# Designing a minibinder against a putative Se/S carrier protein

The target is the putative Se/S carrier protein-like domain-containing protein of Denitrobacterium detoxificans.

Target sequence: MRLFSGKTETALVVAFDSTASAFAFSDAAGPAGIEGRLVPTPRSLSAGCGMAWRGAPASRESVESLLAAEGIDDARIALLQLK

Starting binder: DDDDDDDDDERFLRKLKRILKKMKKFLKAVGNALNGGGGDDDDDDDDDDFVKEFVKSAETNPETYERIKKGYDKSKKEYEELKKLLQ

The predicted pose of the binder on its target:
């Protein structure tokens, strides 16, 4: 069944309730060495601003630490199968 | 001109200014798209790729459009409130 779908991969997704939080995280992620990019929130997640960040699953611990360091507590982290 | 104040205040203000600049660009681009797109400010900035993807999702999916519109209204209010911290 999965062989006929387009390729998907597991991605670490952080959905934000505010654009300020999304930009603050993305702005801090580069200097912290965390690779990723801002994306529209996947339909499987609900977020107030419709903005999310996407990166590698291996970055989860670093992402959690950065969210805490930035004081962002309105974000939701999920592992999703995305194209 | 510094009075032994904490460096965190200066770092906070610089970070806030950078975030507000990005929010302003985002709100301008998304607002234009939600209102039928008259203006075009993409020429000056490198961050337009994710904004264009964001807008394209709204055009393709009516449910996504409504989520973006709600988020836009919330973010516009948030932007104006945060801007007051610089004044």
């Amino acid at each position: 069944m999965r062989l006929f779908s387009g390729k998907t991969e597991t991605a670490l997704v952080v959905a934000f309730d505010s654009t300020a939080s999304a930009f603050a995280f993305s702005d801090a992620a580069g200097p912290a060495g965390i690779e990723g990019r801002l994306v529209p929130t996947p339909r499987s997640l609900s977020a107030g601003c419709g903005m999310a960040w996407r990166g590698a699953p291996a970055s989860r611990e670093s992402v959690e630490s950065l969210l805490a360091a930035e004081g962002i507590d309105d974000a939701r982290i999920a592992l999703l199968q995305l194209k | 001109d510094d009075d032994d104040d904490d460096d965190d205040d200066e770092r906070f203000l610089r970070k806030l200014k950078r975030i507000l600049k990005k929010m302003k660009k985002f709100l301008k681009a998304v607002g234009n798209a939600l209102n039928g797109g008259g203006g075009d400010d993409d020429d000056d900035d490198d961050d337009d790729d994710f904004v264009k993807e964001f807008v394209k999702s709204a055009e393709t999916n009516p449910e996504t459009y409504e989520r973006i519109k709600k988020g836009y209204d919330k973010s516009k209010k948030e932007y104006e409130e945060l801007k007051k911290l610089l004044q």

All structures and binding effects described here come from computation rather than measurement.

## Helix 2 and the charged rim

Step 1 swaps the binder's F50->V and N61->D, and the pair is predicted to be beneficial. In helix 2, F50 lies against target F23, L38 and M51, whereas the smaller V50 sits on the target strand at L38 and V39. In a loop, N61 only grazes target R43, while the negatively charged D61 forms a salt bridge with it. Either swap could explain the gain, and both enter the incumbent, the best design so far.

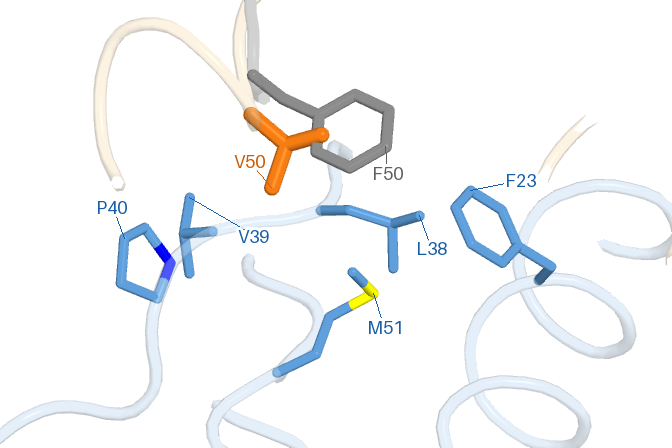
F50->V near target F23, L38, V39, P40 and M51, with the old side chain gray, the new one orange and target residues blue. The close-ups each come from a single predicted structure, whose polar contacts are dashed; the text counts only contacts that most of the models share.

Step 2 combines K22->E, E53->Q, K74->N and E78->P, and underperforms the incumbent in silico. The binder gives up salt bridges from K22 to target D27, E53 to target R37 and K74 to target D17. Proline also removes the hydrogen bonds from E78 to target S18 and T19. The pose shifts, and E22 finds target S26, apparently too little compensation for the lost charge pairing.

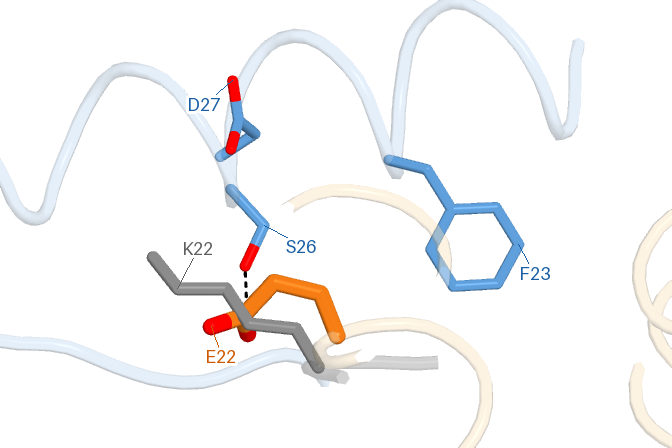
K22->E near target F23, S26 and D27, with the old binder laid onto the new pose.

## The hydrophobic surface from F23 to P40

Step 3, with I19->V, D47->N and F54->M, yields a predicted gain. V19 in helix 1 keeps isoleucine's contacts with target A20 and A24 and adds target F23. Alanines offer a shallow surface, which may suit the shorter side chain. Loop residue N47 also reaches target F23, and the flexible M54 stays on target P40 and M51 while leaving G50. All three swaps carry forward, their separate contributions unknown.

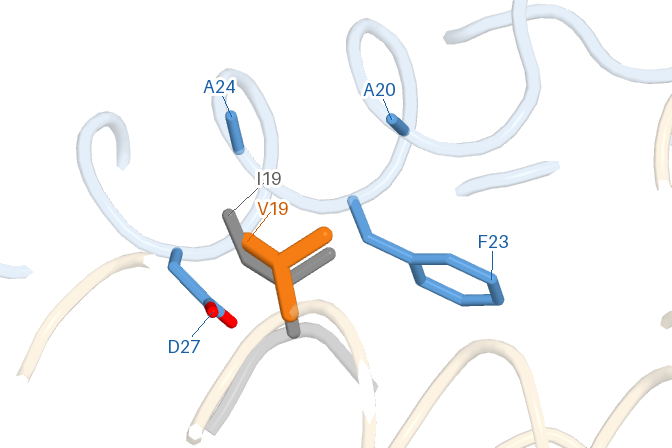
I19->V beside target A20, F23, A24 and D27.

Step 4 makes V19->I, V50->L, T64->F and R67->K, for a predicted loss. I19 retains only target A24, although L50 adds target M51. In helix 3, F64 gives up threonine's hydrogen bond to target R43 and makes only glancing contacts. R67 donates hydrogen bonds to the target backbone at T41, P42 and L45, but K67 merely rests on target G50. Arginine's broad guanidinium group plausibly serves this loop better than lysine's single amine.

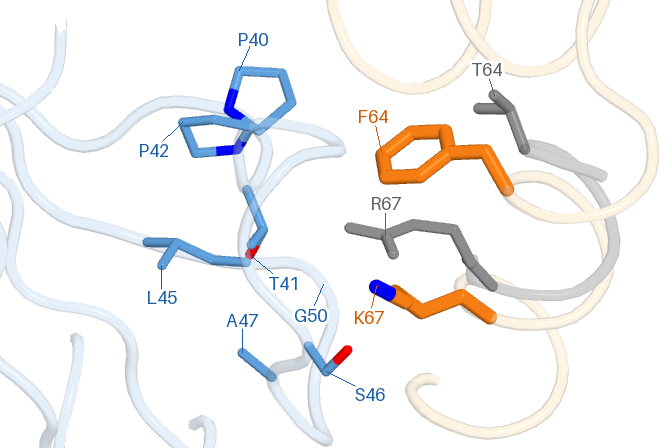
R67->K and T64->F near target P40, T41, P42, L45, S46, A47 and G50.

Step 5 introduces D49->L, S57->L, T64->F and Y65->K. The design outperforms the incumbent in silico and replaces it. Two helix 2 positions with no lasting contact now join the interface: L49 lies along target R37, and L57 covers target P40. F64 also settles on that proline, trading away the hydrogen bond to target R43, while position 65 stays out of contact. Burying the nonpolar proline ring is a likely source of the gain. Notice that T64->F appears in both a losing and a winning set, so a group's outcome cannot be assigned to each member.

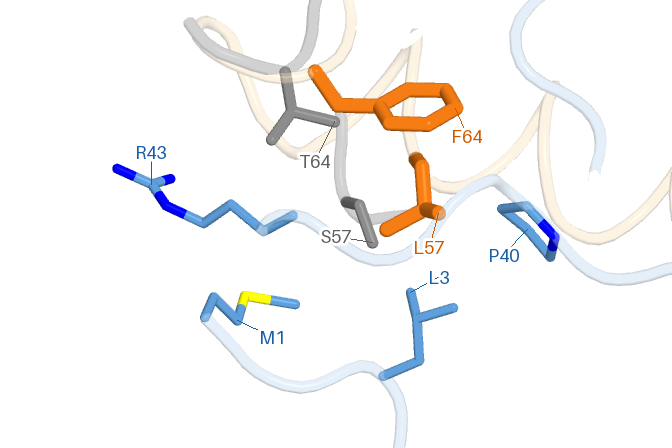
T64->F and S57->L near target M1, L3, P40 and R43.

Step 6 tries K22->R, F26->K, D48->Y and F64->H, which together are predicted to be strongly deleterious. No reliable pose emerges, so only the old contacts can guide us. F26 covers target T19, F23 and M51, and a lysine there would put charge on a largely nonpolar patch. That is a reasonable suspect, but the swaps also alter K22 at target D27, F64 at target P40 and the marginal D48.

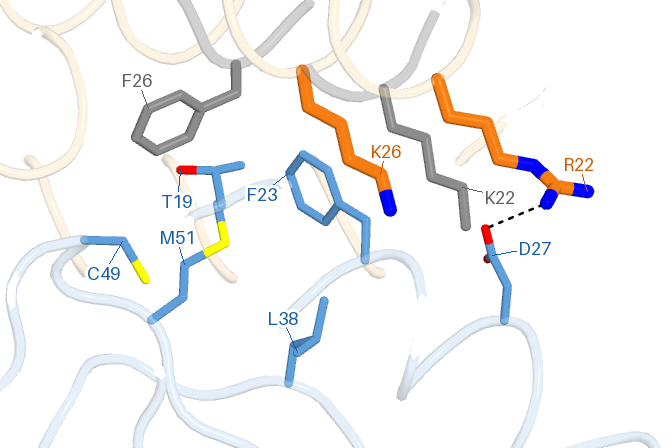
F26->K and K22->R near target T19, F23, D27, L38, C49 and M51.

Step 7 brings M23->E, L49->A, E53->A and F64->Y, and the predicted loss is large. E23 keeps methionine's contacts with target A20 and F23 and adds hydrogen bonds to target T19 and A20. Y64 likewise adds hydrogen bonds, to the target backbone at T41 and G50. These may not repay the cost of stripping water from a carboxylate. Both alanine swaps also release target R37, removing a nonpolar contact and a salt bridge.

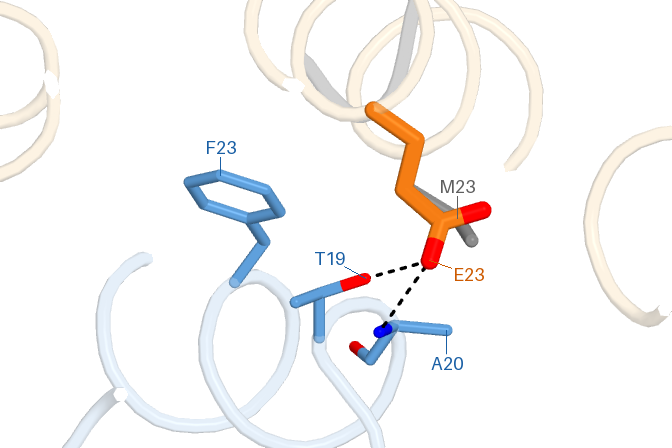
M23->E beside target T19, A20 and F23.

In step 8, L57->Y and L82->Y underperform badly in silico. Y57 still touches target P40, and Y82 loses leucine's faint contact with target A20. Elsewhere, the binder's V50 separates from target P40 and M51, and F26 from target T19. The larger ring at 57 may disturb neighbouring packing, though it is not tested alone.

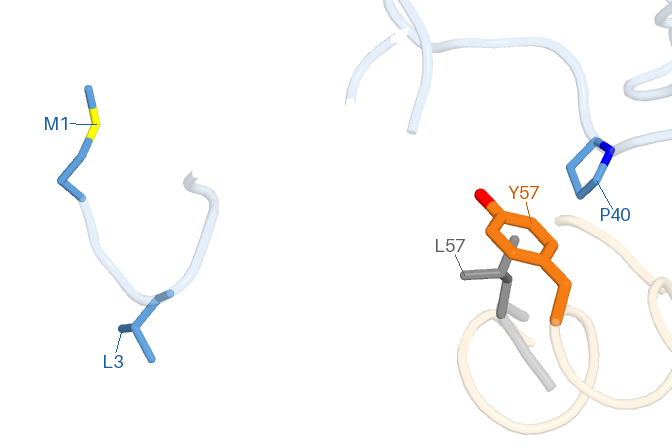
L57->Y near target M1, L3 and P40.

## Around the strand at R37

Step 9 pairs D41->M with V51->L and is predicted to be neutral, so the incumbent stays. Binder loop position 41 makes no stable contact either way, and V51 only brushes target F23, which L51 leaves. These positions seem peripheral, and the accompanying loss of V50's contact with target P40 has no evident cost.

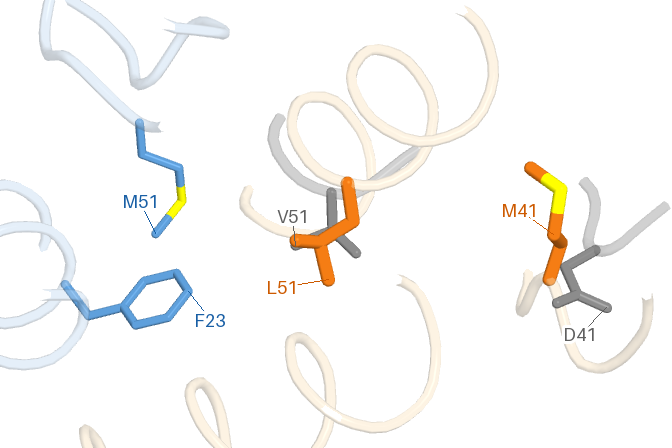
V51->L and D41->M, shown with target F23 and M51.

Step 10, made of V19->I, L49->R and V50->F, is predicted to be deleterious. I19 drops target F23, and R49 brings a positive charge close to target R37. F50 touches the same residues as valine, but M54 loses target M51 and F26 loses target T19. As in step 4, enlarging both valines accompanies a loss, suggesting that extra bulk fits poorly at one or both sites.

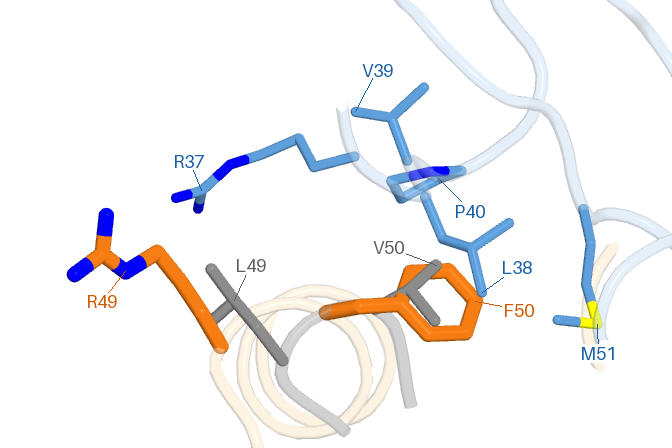
V50->F and L49->R near target R37, L38, V39, P40 and M51.

Step 11 applies M23->E, D61->M, I68->V and L82->F, giving a steep predicted loss. The binder cannot be placed with confidence. In the incumbent, D61 no longer holds a target contact, and I68 and L82 only skim target G50 and A20. Suspicion therefore falls on replacing the well-packed M23 with a charge, a swap shared with step 7.

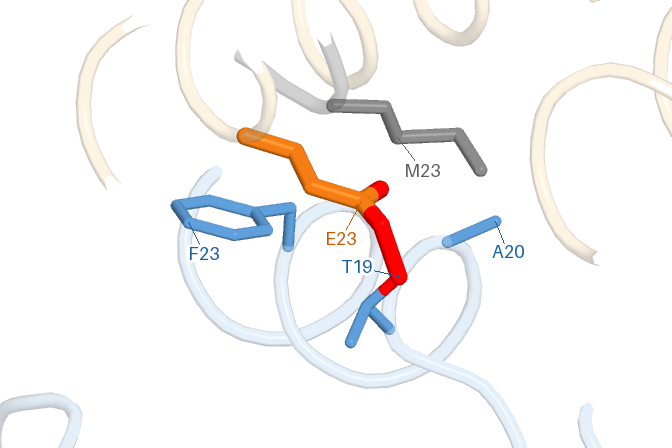
M23->E shown with target T19, A20 and F23.

Step 12 swaps D44->E and L49->R, with no appreciable predicted change, and neither is kept. Binder loop position 44 remains away from the target. R49 lies against target R37, as leucine does, despite the like charges. This apparent tolerance points to the valine swaps as the likelier cause of the loss in step 10.

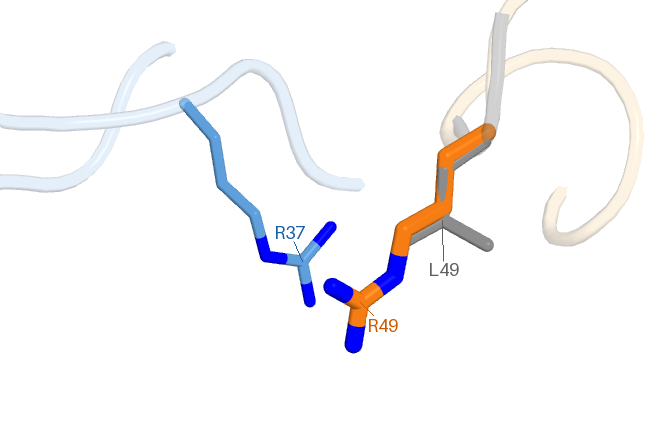
L49->R beside target R37.

## The target helix and the loop before it

Step 13 tests K15->F and K22->P, and heavily underperforms in silico. F15 touches target A24 and P22 stays on target F23, but the salt bridges to target E70 and D27 are gone. Proline also lacks a backbone amide hydrogen and may weaken helix 1.

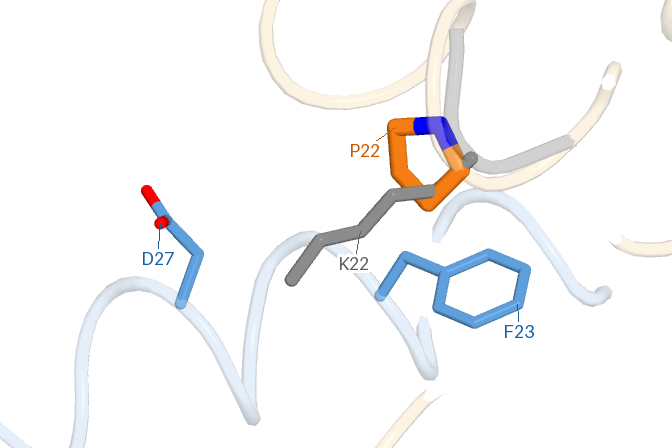
K22->P near target F23 and D27.

For step 14, K22->E, F26->M and E78->Q produce a large predicted loss. There is no trustworthy pose to inspect. E22 would face the like-charged target D27, M26 removes the aromatic ring from target F23 and M51, and Q78 alters the partner of target S18. Every design that replaces K22 fares worse, though each carries other swaps too.

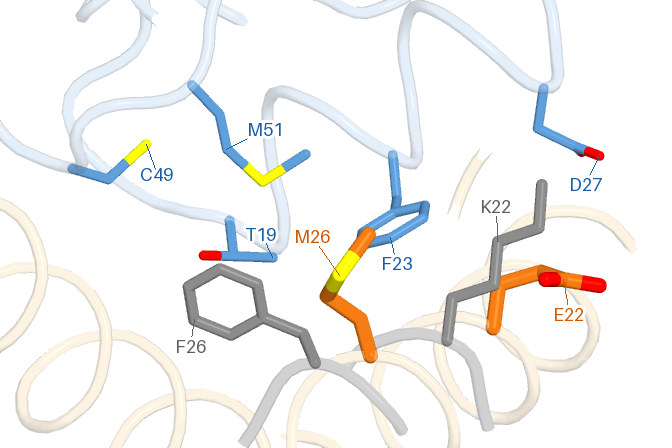
F26->M and K22->E near target T19, F23, D27, C49 and M51.

Step 15 joins M23->F with E63->S and is predicted to be severely deleterious. The binder's new phenylalanine touches target T19 and A20 but misses target F23, which methionine reaches. S63 reduces the salt bridge with target R43 to a hydrogen bond, and F64 leaves target P40. Hydrophobicity alone may not suffice at position 23, although the lost charge pair could equally be responsible.

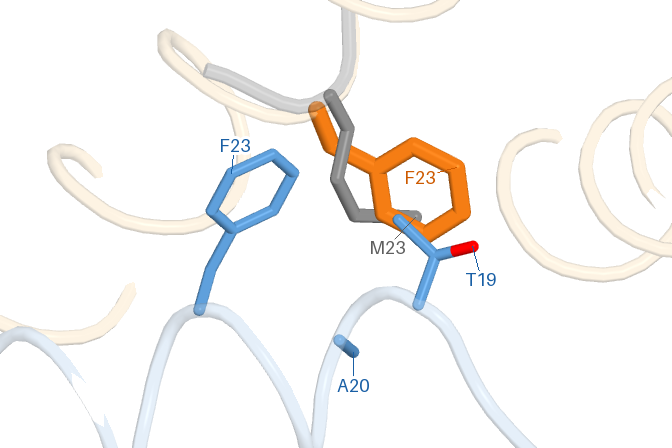
M23->F beside target T19, A20 and F23.

Step 16, V30->I with K74->Q, comes out level with the incumbent in silico and is not adopted. Binder position 30 makes no persistent contact with either side chain. K74 by now only grazes target D17, so losing that touch plausibly costs little.

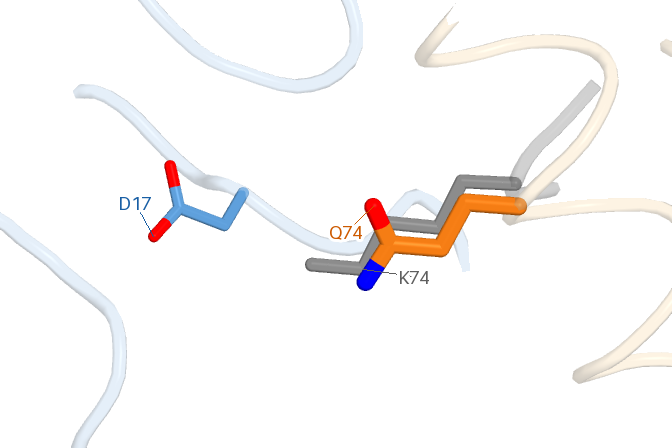
K74->Q near target D17.

## The whole interface

The best design is the incumbent from step 5, which carries the swaps of steps 1, 3 and 5. It far outperforms the start in silico, and its interface is predicted with confidence.

Final binder: DDDDDDDDDERFLRKLKRVLKKMKKFLKAVGNALNGGGGDDDDDDDNDLVVKEMVKLAETDPEFKERIKKGYDKSKKEYEELKKLLQ

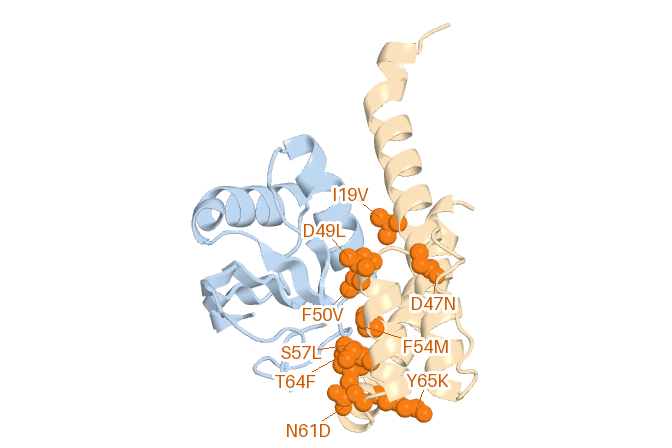
The final complex, with the target pale blue, the binder pale orange and side chains that differ from the start as orange spheres.

The predictions favor a closely fitted nonpolar centre, although no swap was tested alone. On the target helix around A20 and F23, they favor a small V19, a flexible M23 and an aromatic F26. On the target strand from L38 to P40 and at target M51, they favor a compact V50 and a flexible M54, with L57 and F64 covering the proline.

Around that centre, the favored designs complement the target's charges: binder K15 meets E70, R18 and K22 meet D27, E53 meets R37, and E63 meets R43. Binder R67 hydrogen-bonds to the target backbone at L45, while S75 and E78 supply polar partners for target T19 and S18. Binder positions 30, 41, 44, 49, 51 and 74 appear to tolerate the swaps in the neutral steps.

The predictions argue against charge at binder positions 23 and 26, extra bulk at 19, 50 and 57, proline within the contacting helices, and giving up the salt bridges at the rim.